Client: The target is a Rieske (2Fe-2S) protein from Sphingomonadales: MTDYVAAGAADLPPGSSACRTVAGRALIVARAQDGTYHAVANRCSHAALPLDGGRVRGSSIVCPHHGARFDLKSGRVLGPPAHEGIVAYPTRERDGVVEVWLL

The starting nanobody, numbered sequentially along its chain, is: QVQLVESGGGSVQAGGSLRLSCAASGYISSIIAMAWFRQAPGKGDERVAVINLKKGKTNYADSVKGRFTISQDNAKNTVYLQMNSLKPEDTALYYCASYDLRGDELILSNWGQGTQVTVSS

Consultant: Every structure and binding outcome here is computed, not measured.

Client: Does T58I+L108F weaken the binder's hold on the target?

Consultant: No, the predicted hold becomes firmer. In CDR3, L108 packs only on target V87, while F108 also reaches G75, R76, G85 and I86 and forms a backbone hydrogen bond with G85. CDR2 position 58 only grazes target W101 either way. The broad ring is the likelier cause, though neither swap is tested alone. Both enter the baseline.

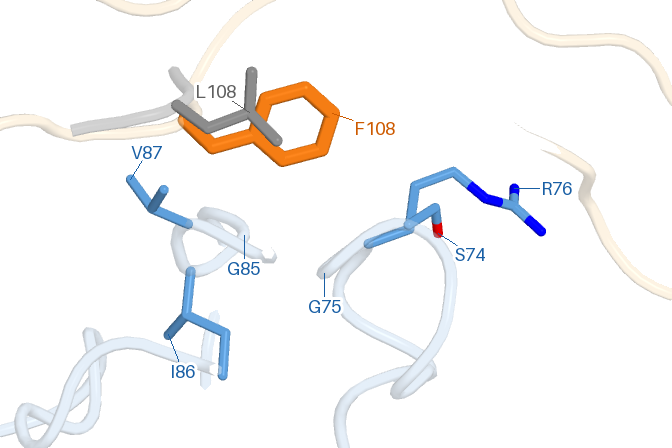
L108F near target G75, R76 and G85 to V87, with the old side chain gray, the new one orange and target residues blue. Each close-up shows one of several predicted models, with close polar atoms joined by dashes; some don't hold up in repeat predictions, and the text doesn't count them.

Client: With V50T, is binding tightened or loosened?

Consultant: Seemingly neither, in the prediction. This CDR2 position rests on target W101 as valine or as the similarly shaped threonine. A few contacts elsewhere drop out at no clear cost. The baseline keeps valine.

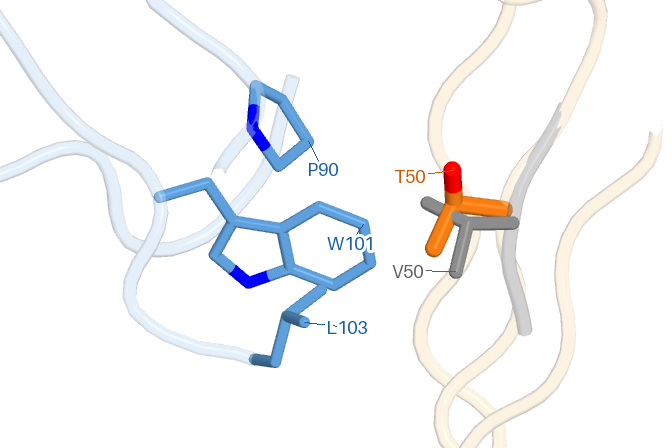
V50T beside target P90, W101 and L103.

Client: Would you expect V50P to loosen the hold?

Consultant: Yes, I expect it to loosen. Proline keeps target W101 and adds P90, while binder N59 loses P90. That exchange hardly explains the drop; proline may strain the local backbone. Valine stays.

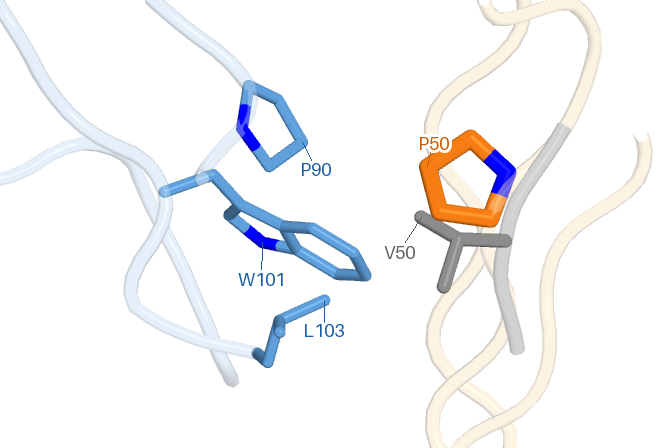
V50P beside target P90, W101 and L103.

Client: What's the binding outcome of L106W+F108M?

Consultant: A predicted reduction. In CDR3, L106 packs on target V87 and L103, but tryptophan keeps only L103. M108 retains the backbone bond to target G85 and loses the ring's packing. Either loss could be responsible, and neither swap is kept.

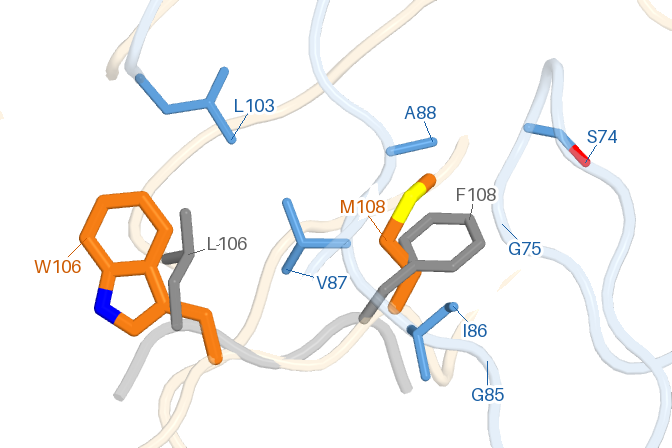
L106W+F108M near target G85, I86, V87 and L103.

Client: After Y99S, does the binder attach better?

Consultant: No, it is predicted to attach far less well. Y99 in CDR3 lies against target V87, and with serine there is no reliable model of the complex. A small polar group probably cannot replace the ring's packing.

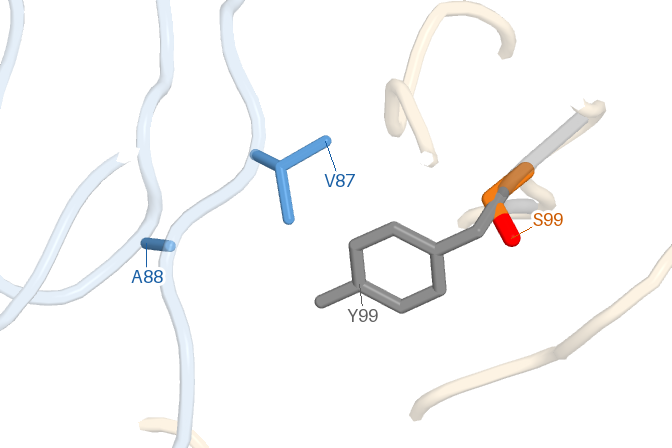
Y99S near target V87 and A88.

Client: Does Y99T reduce the hold?

Consultant: Yes, the predicted hold falls sharply, again without a trustworthy pose. Threonine's extra methyl apparently cannot stand in for a ring against target V87. The baseline keeps tyrosine.

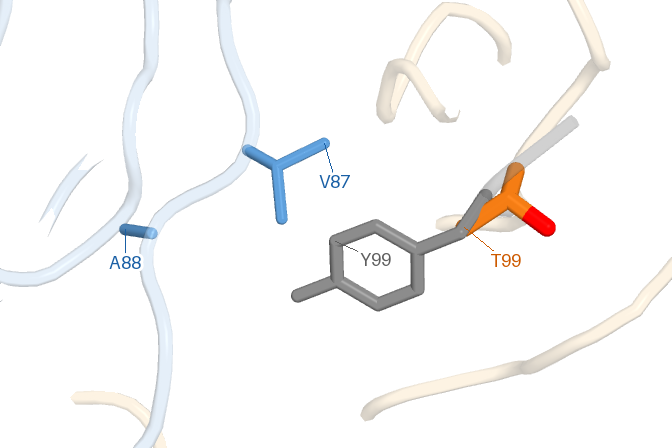
Y99T near target V87 and A88.

Client: With N52Y+S109N, is binding tightened or loosened?

Consultant: Greatly loosened, by the look of the prediction. In the baseline, CDR2's N52 hydrogen-bonds to the backbone of target L103, and CDR3's S109 touches target E84. Larger side chains may crowd these spots, but the variant has no dependable pose and the swaps cannot be separated. Both are dropped.

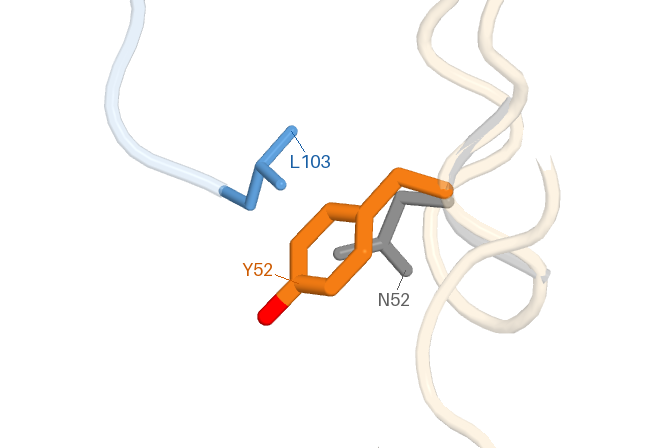
The N52Y swap beside target L103.

Client: Would you expect Y99F to loosen the hold?

Consultant: No, it is predicted to tighten it. Phenylalanine keeps target V87 and adds L103. Both are hydrophobic, which suggests that the ring matters here and the hydroxyl is dispensable. F99 joins the baseline.

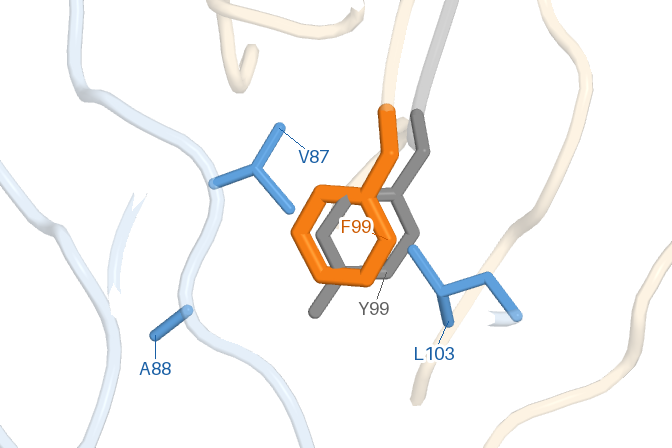
Y99F near target V87, A88 and L103.

Client: What does I107A do to binding?

Consultant: It brings a predicted improvement. Like isoleucine, alanine at this CDR3 position packs on target R43 and forms a backbone hydrogen bond with V87. Binder F108 now reaches R43 too, and framework Y95 bonds to target R76, though binder L106 loses target Y89. Less bulk may let the loop settle better. A107 is carried forward.

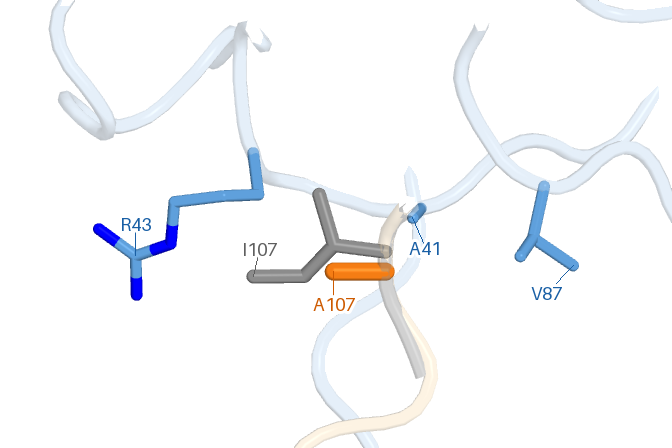
I107A near target A41, R43 and V87.

Client: After R102F, does the binder attach better?

Consultant: Yes, the model has it attaching better. This CDR3 position trades a salt bridge with target E84 for packing on A48. Binder N110 takes up a hydrogen bond to E84, F108 gains target C44 and V50 gains target L103, while Y95 loses its bond to R76. The added packing seems to outweigh the lost polar contacts. F102 enters the baseline.

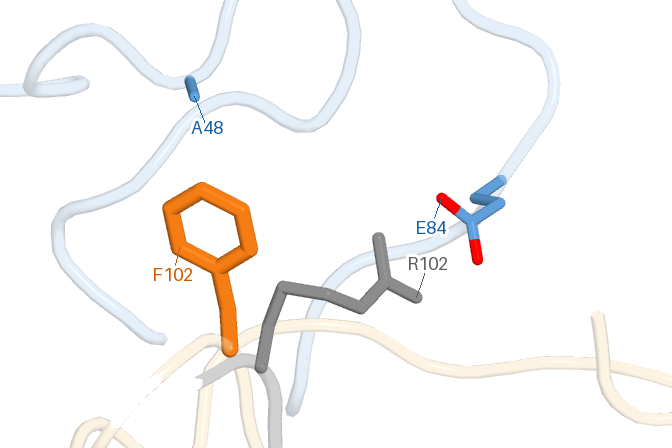
R102F with target A48 and E84.

Client: Does F108I weaken the hold?

Consultant: Yes, severely, in the prediction. Binder F108 now lies across target R43, C44 and S45, and isoleucine gives no credible pose. Being hydrophobic is apparently not enough; a side chain branched beside the backbone may lack the shape or reach. F108 stays.

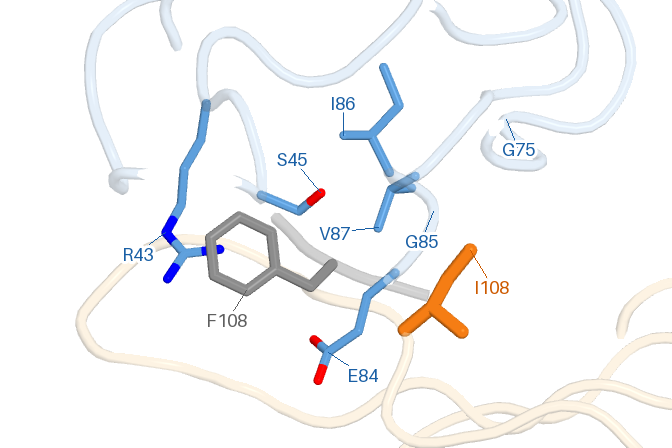
F108I near target R43, S45 and E84 to V87.

Client: With A107W+S109Q, is binding tightened or loosened?

Consultant: Much loosened, as modelled. W107 spreads over target R43, S45 and A48 but loses the backbone bond to V87. S109 hydrogen-bonds to the backbones of target G85 and I86, whereas glutamine merely brushes E84. Binder F102 also leaves A48. Extra bulk probably displaces the loop, though either swap could be to blame. The baseline stands.

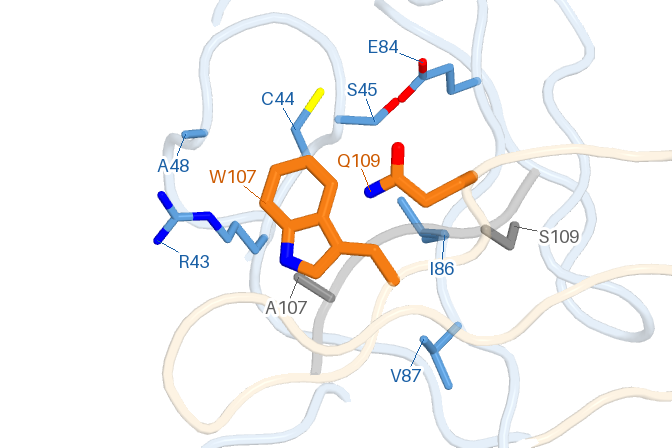
A107W+S109Q near target R43, S45, A48, E84, I86 and V87.

Client: Would you expect F99Y to loosen the hold?

Consultant: No, the predicted hold is about unchanged. Tyrosine keeps target V87 and L103, touches A88 and hydrogen-bonds to the backbones of S74 and A88, with no net gain. Phenylalanine's earlier edge thus seems to depend on its surroundings. It stays in the baseline.

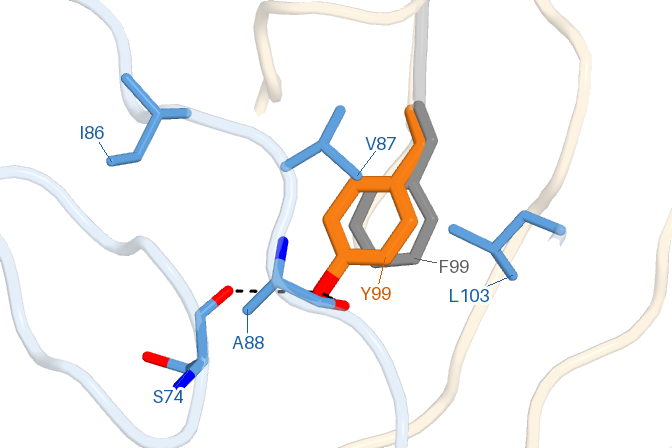
F99Y near target S74, V87, A88 and L103.

Client: What's the binding outcome of F108V?

Consultant: A large predicted reduction. Valine sits on target G85, I86 and V87 instead of R43, C44 and S45. Binder A107 loses its backbone bond to V87, F102 loses target A48, and framework D45 loses its bond to target S74. The ring may help position the whole loop, and it is kept.

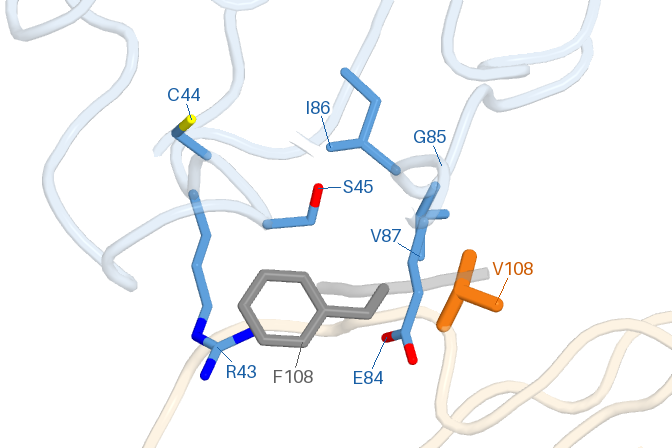
F108V near target R43 to S45 and G85 to V87.

Client: After V50L, does the binder attach better?

Consultant: No, it is predicted to attach about as before. Leucine adds target P90 to W101 and L103, and binder A33 reaches L103. More contact here brings no clear benefit, so valine remains.

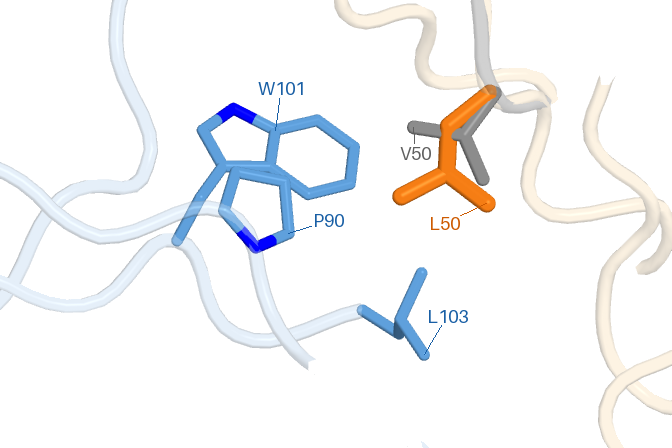
V50L beside target P90, W101 and L103.

Client: Does E105R reduce the hold?

Consultant: Yes, the predicted hold is greatly reduced. E105 in CDR3 packs on target R43 and forms a salt bridge with it; arginine puts two positive charges together. Despite small gains elsewhere, binder V50, F102 and L106 each lose a packing contact, plausibly because repulsion shifts the loop. Glutamate stays.

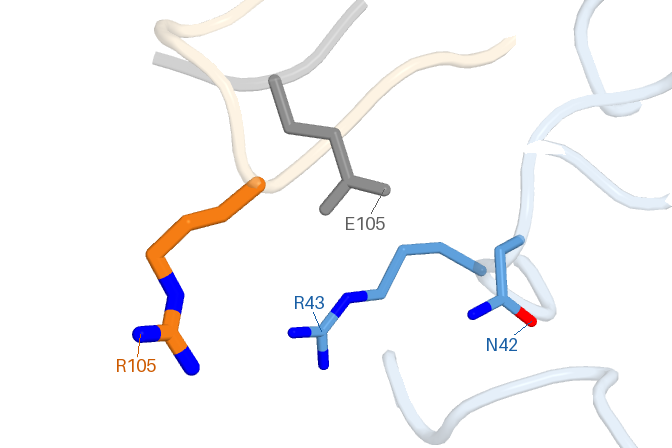
E105R beside target N42 and R43.

Client: Which design is best overall?

Consultant: The one with T58I+Y99F+R102F+I107A+L108F, which has a confidently modelled interface and is predicted to bind far better than the start: QVQLVESGGGSVQAGGSLRLSCAASGYISSIIAMAWFRQAPGKGDERVAVINLKKGKINYADSVKGRFTISQDNAKNTVYLQMNSLKPEDTALYYCASFDLFGDELAFSNWGQGTQVTVSS

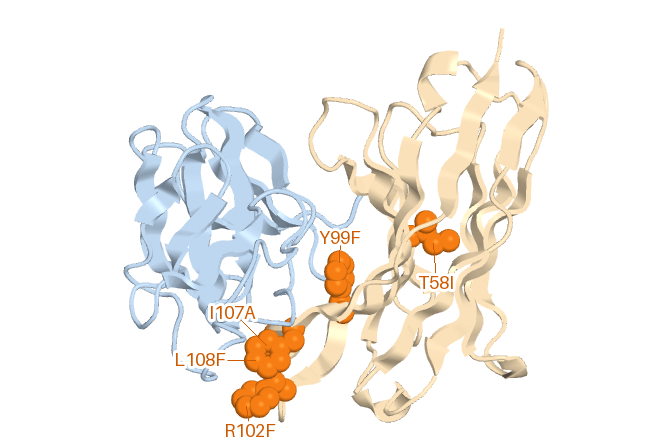
The final complex, with the target pale blue, the binder pale orange and side chains that differ from the start as orange spheres.

Client: What does this target want from a binder?

Consultant: The predictions favor a CDR3 that combines aromatic packing with backbone hydrogen bonds. They favor a ring at binder position 99 against target V87 and L103, phenylalanine at 102 on A48, and phenylalanine at 108 across R43 to S45. Binder E105 supplies the negative partner for target R43. Small A107 and S109 bond to the target backbone at G85 to V87, with L106 packing on V87 and L103.

In CDR2, position 50 accepts valine, threonine or leucine against target W101. Binder K57 pairs with target D3, N59 bonds to Y4, and framework D45 and R47 hold the target loop around K73 to R76, though no variant tests those four.

The predictions argue against serine or threonine at 99, isoleucine or valine at 108, arginine at 105 and proline at 50. Added bulk at 52, 106, 107 or 109 also looks risky, but that evidence comes mostly from paired swaps.